# Designing a nanobody against a STAS domain

A binding site that mixes nonpolar and polar groups poses two problems at once: the binder must cover the nonpolar side chains and replace the hydrogen bonds that the polar groups give up with water. The site on this STAS domain-containing protein from Desulfovibrionaceae was such a mixture, with valine, leucine and phenylalanine lying among hydroxyl and charged groups on helices and loops.

Target sequence: MRLSCPIDAADTASHGYTQIMSRIAITNRHGVLWARSDGPLGNPAALGLETAVLEAATIGRYAVSVLDLTQTPSIDSSGVGALVRLQTALATKGRRLILANPCPAVADELRLRDLHAFFQIAYDLHPDMDQEELLLASDL

Starting nanobody: QLQLVESGGGLVQAGGSMRLSCAASGTTINYWIGWHRQAPGKQRELVAKILYTYTNYDDSVKGRFTISRDNTKNTVYLQMNSLKVEDTAVYYCAAKDVVEGGPTYWGQGTQVTVSS

Predicted complex (target, then binder):
Amino acid sequence: MRLSCPIDAADTASHGYTQIMSRIAITNRHGVLWARSDGPLGNPAALGLETAVLEAATIGRYAVSVLDLTQTPSIDSSGVGALVRLQTALATKGRRLILANPCPAVADELRLRDLHAFFQIAYDLHPDMDQEELLLASDL
Amino acid sequence: QLQLVESGGGLVQAGGSMRLSCAASGTTINYWIGWHRQAPGKQRELVAKILYTYTNYDDSVKGRFTISRDNTKNTVYLQMNSLKVEDTAVYYCAAKDVVEGGPTYWGQGTQVTVSS
Repeated sequence: MRLSCPIDAADTASHGYTQIMSRIAITNRHGVLWARSDGPLGNPAALGLETAVLEAATIGRYAVSVLDLTQTPSIDSSGVGALVRLQTALATKGRRLILANPCPAVADELRLRDLHAFFQIAYDLHPDMDQEELLLASDL
Repeated sequence: QLQLVESGGGLVQAGGSMRLSCAASGTTINYWIGWHRQAPGKQRELVAKILYTYTNYDDSVKGRFTISRDNTKNTVYLQMNSLKVEDTAVYYCAAKDVVEGGPTYWGQGTQVTVSS
């Protein structure tokens, strides 16, 4: 049984996101693509998120994409695979992926797979923050 | 169970070069795969590893060692240049599945000896 984080119902602020699928909300701010992953990150949702983010980043030609994990209580092997493939696909085009706000359960799954330094992970990121604040918090 | 077989070790003079190979019994596409080394009386430590196109090197070998892979042969290579006596160690191939998780698989090791 995998650990899971509690999801704070009061933490449903949109932060300018638009829901595009049942578990995916997206926006762009400051030239950065922002995607929020809602609920446990595993298939089929994981594949949907991977596809949606890669397509949006390609169409909009964003150099940086942020995957907001604030509403992601857990991740399994299919979710990990999707994130690795997404980062790898973006990197072939010189683009970066930032994983934002992973809860302890999600961060631990990445650490157990020796992926905690493979990904760029940042905390306290959301699209409502101003550009200077974003640069400082994400080392962009 | 993934099996790893190292080859290419041996004796080389300081300043010389050597290439190690690690042949895997199956695909390692979703694995951190690479090399650790253990000198006498020291702990085994990471030398270099690769996942897809991402590489990670110990600071002591950066600029001198290059890890690469041949996807058609399930083989990973470590090109070691400008070898130093302190590079003397048993070199182990290691692989860890990053998607499914589980244990790290280890080869039996190959001795690299650098003489002054």

All structures and outcomes described here were predicted computationally, and binding was never measured. Residues are numbered sequentially along each chain, rather than by an antibody convention.

In the starting model, the nanobody's Trp32 in CDR1 and Leu51 and Tyr54 in CDR2 gathered around target Phe118. Binder Lys49 formed a salt bridge with target Asp114, whose backbone accepted a hydrogen bond from Trp32. In CDR3, Val98 and Val99 supplied both nonpolar contact and backbone hydrogen bonds.

## Y52N/G101P

The mutant Y52N/G101P ranked higher than the starting design. In CDR2, Tyr52 had rested against Val84 and Thr88 on a target helix. The smaller Asn52 gave up Val84 but kept the Thr88 contact and added a hydrogen bond to it, an amide being a natural partner for threonine. In CDR3, Gly101 had grazed target Arg113, whereas Pro101 grazed target Ser77.

Either the hydrogen bond or a stiffening of the loop by proline could have helped, and their effects could not be separated. Both mutations were carried forward.

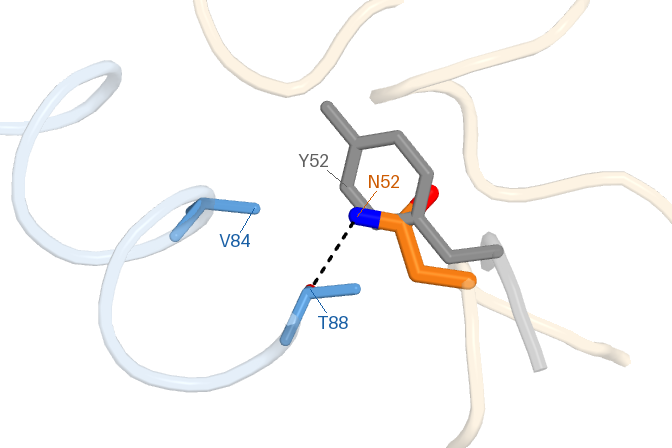
Y52N beside target Val84 and Thr88, with the old side chain in gray, the new one in orange and target residues in blue. Each close-up shows one of several predicted models, with close polar atoms joined by dashes; a bond that most other predictions lack is treated as absent in the text.

## L51P

On its own, L51P was predicted to be strongly deleterious relative to the best design so far. Leu51 had lain against the ring of target Phe118, and the mutant could not be placed reliably on the target. Proline lacks leucine's reach and restricts the backbone, so it may have both removed the contact and distorted CDR2. Leucine was retained.

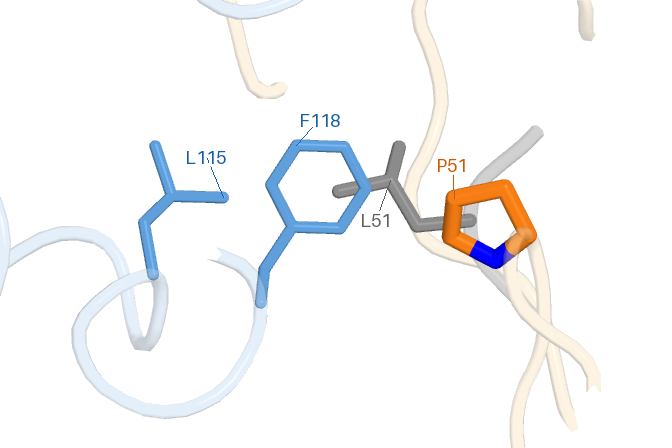
L51P laid onto the earlier design's pose, near target Leu115 and Phe118.

## N30D/N52D/V98A

Predicted binding was greatly reduced by N30D/N52D/V98A, and the mutant was discarded. Asn30 in CDR1 had only brushed target Val84, while Val98 had contacted target Leu115 and made a backbone hydrogen bond to target Arg113. No dependable complex emerged. The two aspartates may have been costly to desolvate near target Val84 and Thr88, but no single mutation could be blamed.

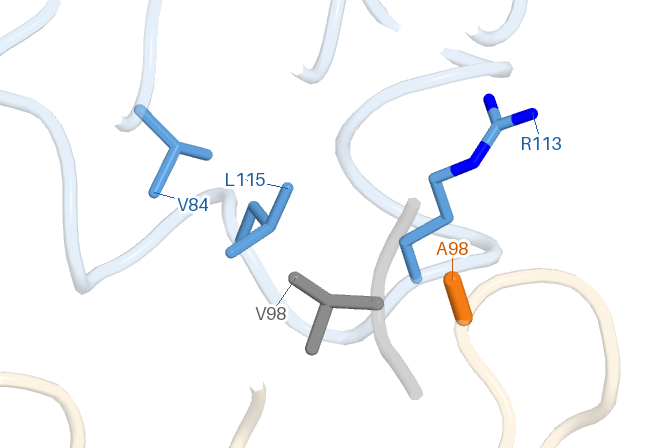
V98A superimposed on the earlier design's pose, with target Val84, Arg113 and Leu115.

## N56E

The single CDR2 mutation N56E came out ahead in the prediction. Asn56 had made no consistent contact, and Glu56 only just reached target Ala117, too little to explain the gain. Elsewhere, binder Trp32 acquired a hydrogen bond to the backbone of target Arg113 and close contact with Asp114. The benefit may therefore have been indirect, through a small change in how the nanobody sat. Glu56 was kept.

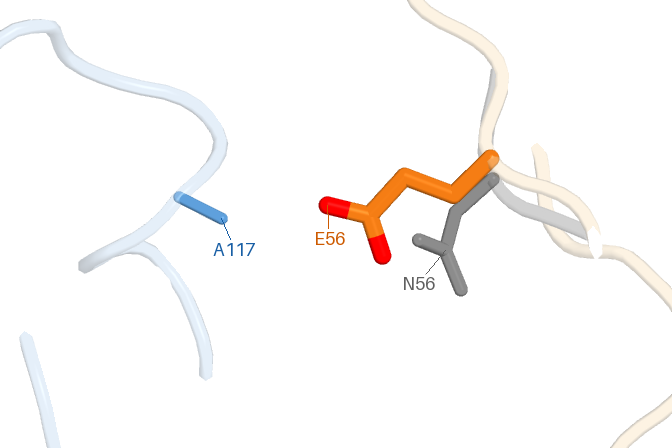
N56E next to target Ala117.

## L51V/E56G

Against this new best design, L51V/E56G ranked far lower, and it was dropped. The prediction gave no trustworthy arrangement in which to follow the former contacts with target Phe118 and Ala117. Valine is nonpolar but shorter than leucine and may have fallen short of Phe118. Glycine also removed the favorable glutamate and could have loosened CDR2.

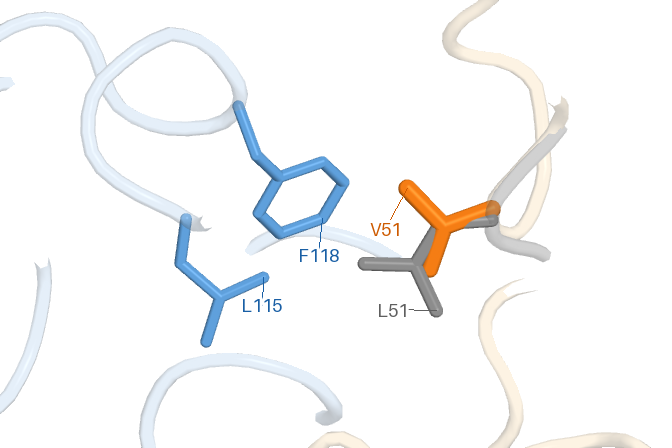
L51V with target Leu115 and Phe118.

## Y54W/V99T

The pair Y54W/V99T was expected to reduce affinity sharply and was not adopted. In the best design so far, Tyr54 had contacted target Phe118 and formed a hydrogen bond to the backbone of Ala117. Trp54 lay against both residues but lacked that bond. Thr99 preserved the backbone hydrogen bond to target Ser77 and the contact with Gly81, but lost valine's close fit against Ser77.

Threonine has nearly the shape of valine, so its polar hydroxyl may have been unwelcome there, although the larger ring at position 54 could equally have been responsible.

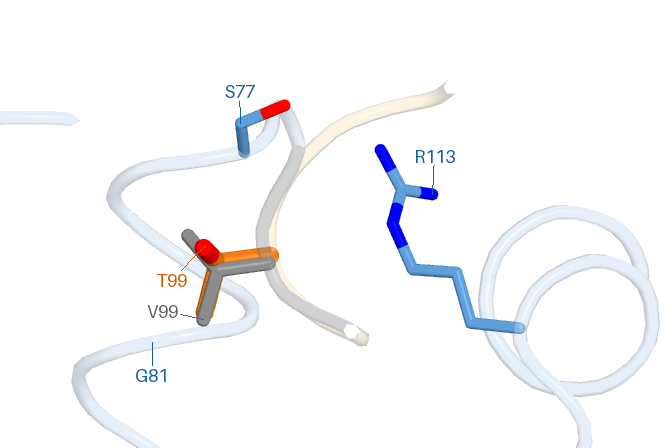
V99T among target Ser77, Gly81 and Arg113.

## T28I/I33M/V98A

Predicted binding improved with T28I/I33M/V98A. CDR1 positions 28 and 33 had no persistent contact with the target before or after mutation. Ala98 lost valine's backbone hydrogen bond and only skimmed target Val80, Arg113 and Leu115. Meanwhile, binder Glu100 gained a hydrogen bond to target Ser77, and target Asp114 lost both its salt bridge with Lys49 and its backbone hydrogen bond with Trp32.

These contacts did not readily explain the improvement, which may have reflected altered loop conformations. All three mutations were carried forward. V98A had also appeared in a much poorer mutant, showing why a mutation cannot be judged from one combination.

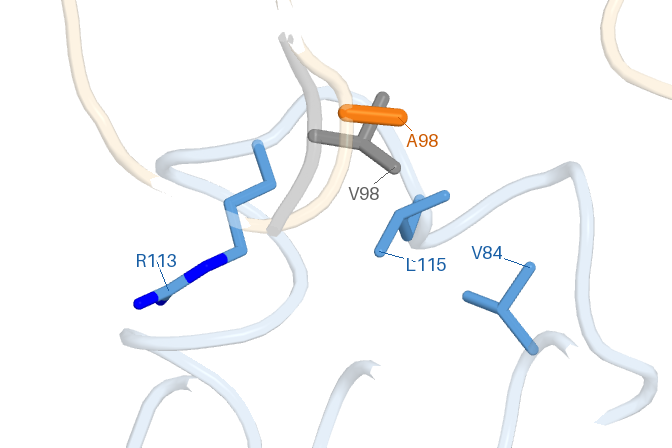
V98A near target Val84, Arg113 and Leu115.

## N52T/T53L/V99W

The mutant N52T/T53L/V99W fell far behind in the prediction and was set aside. Binder Asn52 had bonded to target Thr88, Thr53 had lightly touched Thr88, Ala91 and Thr92, and Val99 had fitted against Ser77 and Gly81. No credible binding mode remained. Contact at a glycine implies a close approach to the helix backbone, where tryptophan may not have fitted, but the CDR2 mutations could also have contributed.

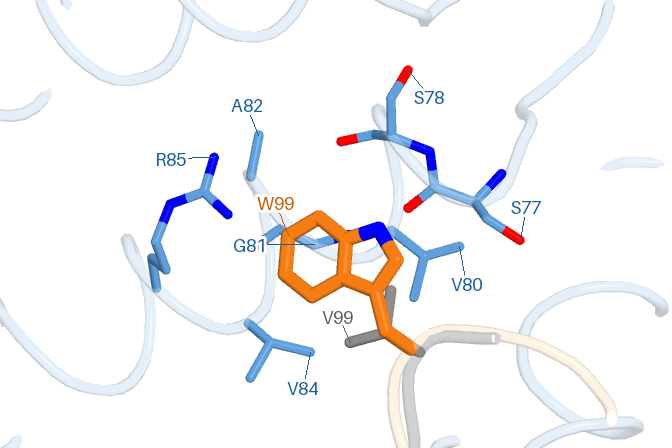
V99W laid onto the earlier design's pose, with target residues including Ser77, Val80, Gly81 and Val84.

## N52I/V99T/E100G

Together, N52I/V99T/E100G were predicted to be highly deleterious, and none was kept. The position of the mutant on the target was uncertain. Isoleucine could not reproduce an amide's hydrogen bond to target Thr88, glycine had no side chain to offer Ser77, and threonine added polarity near Gly81. Any of these changes might have mattered.

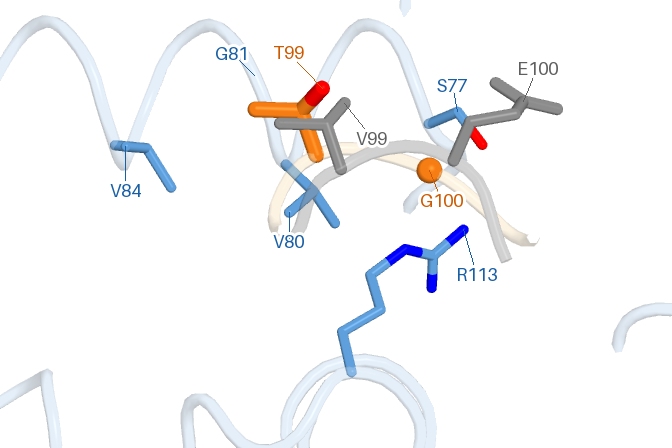
V99T and E100G with target Ser77, Val80, Gly81, Val84 and Arg113.

## W32P/L51F/P101N

A large reduction in predicted binding followed W32P/L51F/P101N, so the best design so far stood. Binder Trp32 had spanned target Asp114, Leu115 and Phe118 while bonding to the Arg113 backbone. Leu51 had adjoined Phe118, and Pro101 had by now settled against Arg113. The mutant gave no reliable complex. Proline could replace neither the indole's broad surface nor its hydrogen bond donor, a plausible cause that was not tested alone.

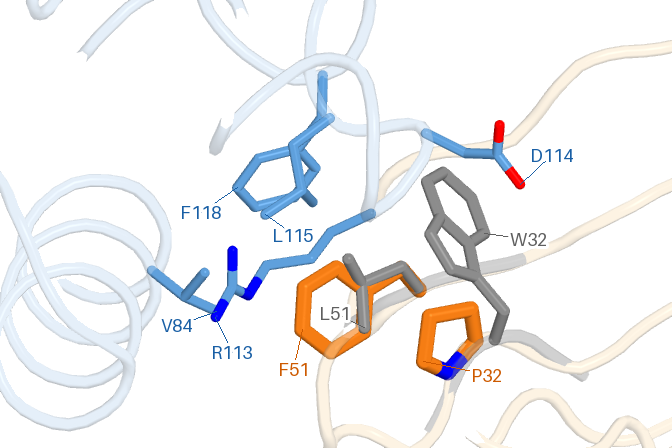
W32P and L51F on the earlier design's pose, with target Val84, Arg113, Asp114, Leu115 and Phe118.

## L51Y/E56I

The double mutant L51Y/E56I ranked much lower and was rejected. Its contacts could not be assigned with confidence. Tyrosine may have been too bulky or polar for leucine's place beside target Phe118, while isoleucine put a nonpolar group where glutamate had sat at the fringe of the interface, near target Ala117.

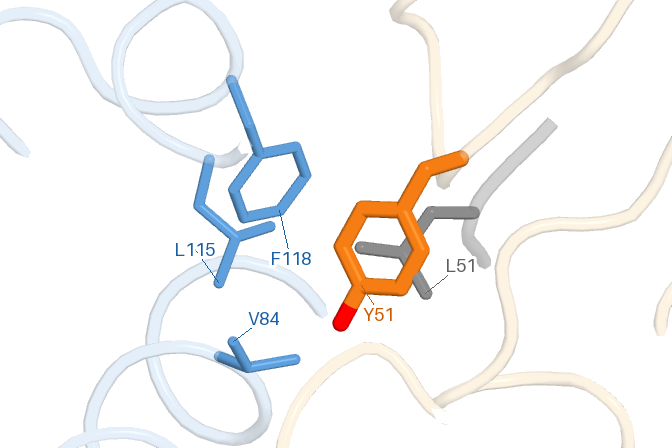
L51Y beside target Val84, Leu115 and Phe118.

## N52F/E56K

Affinity was expected to fall steeply with N52F/E56K, and neither mutation was retained. Phe52 lay against target Val84 and Thr88, as the original tyrosine had, but lost asparagine's hydrogen bond. Lys56 reversed the charge at its position and no longer reached target Ala117 consistently. The salt bridge between binder Lys49 and target Asp114 returned, evidently without making up for these changes.

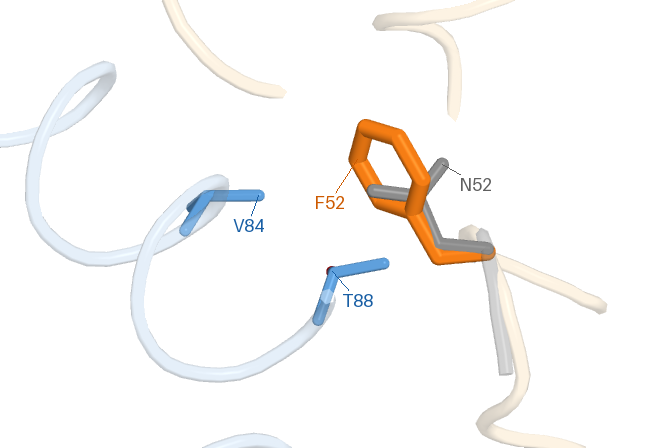
N52F against target Val84 and Thr88.

## V99H

The single mutant V99H came out far behind in the prediction. Val99 had combined backbone hydrogen bonds to target Ser77 and Arg113 with a close fit against Ser77 and Gly81, whereas histidine yielded no well-defined complex. Its larger, polar ring probably kept CDR3 from approaching the helix closely enough to make those bonds. Valine stayed.

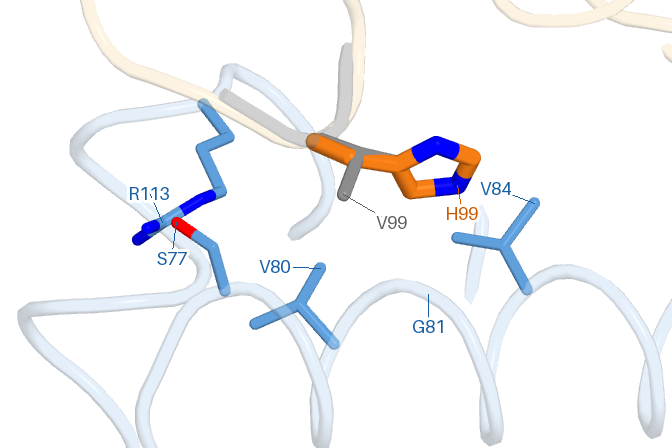
V99H superimposed on the earlier design's pose, with target Ser77, Val80, Gly81, Val84 and Arg113.

## V99T/E100P/P101V

Changing three consecutive CDR3 residues, V99T/E100P/P101V, greatly reduced predicted binding, and the mutant was discarded. This segment had engaged target Ser77, Gly81 and Arg113, but no secure placement was found after mutation. Moving the proline one position earlier may have redirected the backbone, besides removing the glutamate that had bonded to Ser77. Once again, V99T was not isolated.

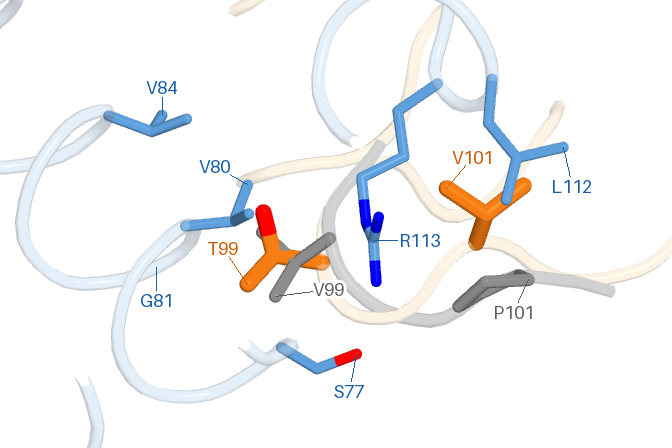
V99T and P101V on the earlier design's pose, with target residues including Ser77, Gly81, Leu112 and Arg113.

## N30G/L51S

The mutant N30G/L51S was predicted to be severely deleterious and was not kept. Asn30 had made only a glancing contact with target Val84, while Leu51 had helped cover Phe118. The mutant's binding geometry was unresolved. A small, polar serine would be a poor cover for that ring, and glycine may have made CDR1 more flexible.

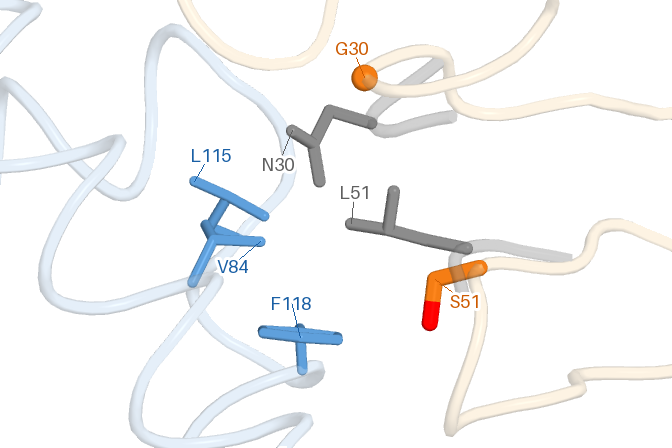
L51S and N30G laid onto the earlier design's pose, with target Val84, Leu115 and Phe118.

## The resulting design and what the target favored

The best design overall carried T28I/I33M/Y52N/N56E/V98A/G101P. It ranked far higher than the starting nanobody, and its interface was predicted with confidence.

Final sequence: QLQLVESGGGLVQAGGSMRLSCAASGTIINYWMGWHRQAPGKQRELVAKILNTYTEYDDSVKGRFTISRDNTKNTVYLQMNSLKVEDTAVYYCAAKDAVEPGPTYWGQGTQVTVSS

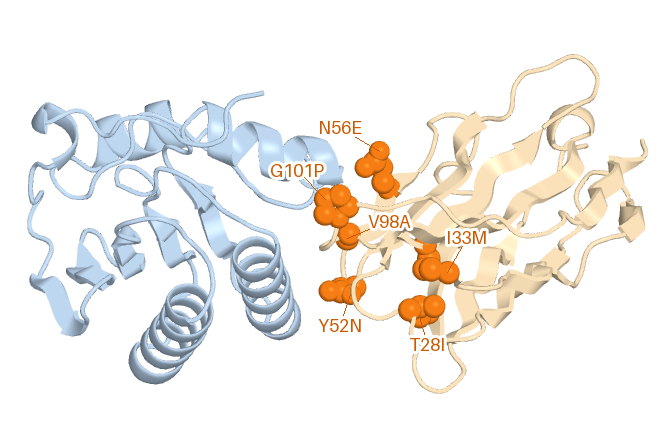
The final complex, with the target in pale blue, the binder in pale orange and side chains that differ from the start as orange spheres.

The predictions favored nonpolar cover for target Phe118, supplied by binder Trp32, Leu51 and Tyr54, with Trp32 also bonding to the Arg113 backbone. At target Ser77 and Gly81, they favored a compact, nonpolar Val99 whose backbone could bond to Ser77 and Arg113, followed by Glu100 bonding to Ser77 and Pro101 resting on Arg113. A small, neutral amide at binder position 52 appeared to suit target Thr88, although it was never tested alone. Glutamate at position 56 was the only improvement isolated, despite its marginal contact, and the salt bridge to target Asp114 was dispensable.

The clearest substitutions to avoid were proline at binder position 51 and histidine at 99. More broadly, every mutant that replaced Leu51 or Val99 ranked far lower, even with conservative replacements, although most carried other mutations too. The predictions thus favored preserving the size and shape of these nonpolar contacts while varying the residues around them.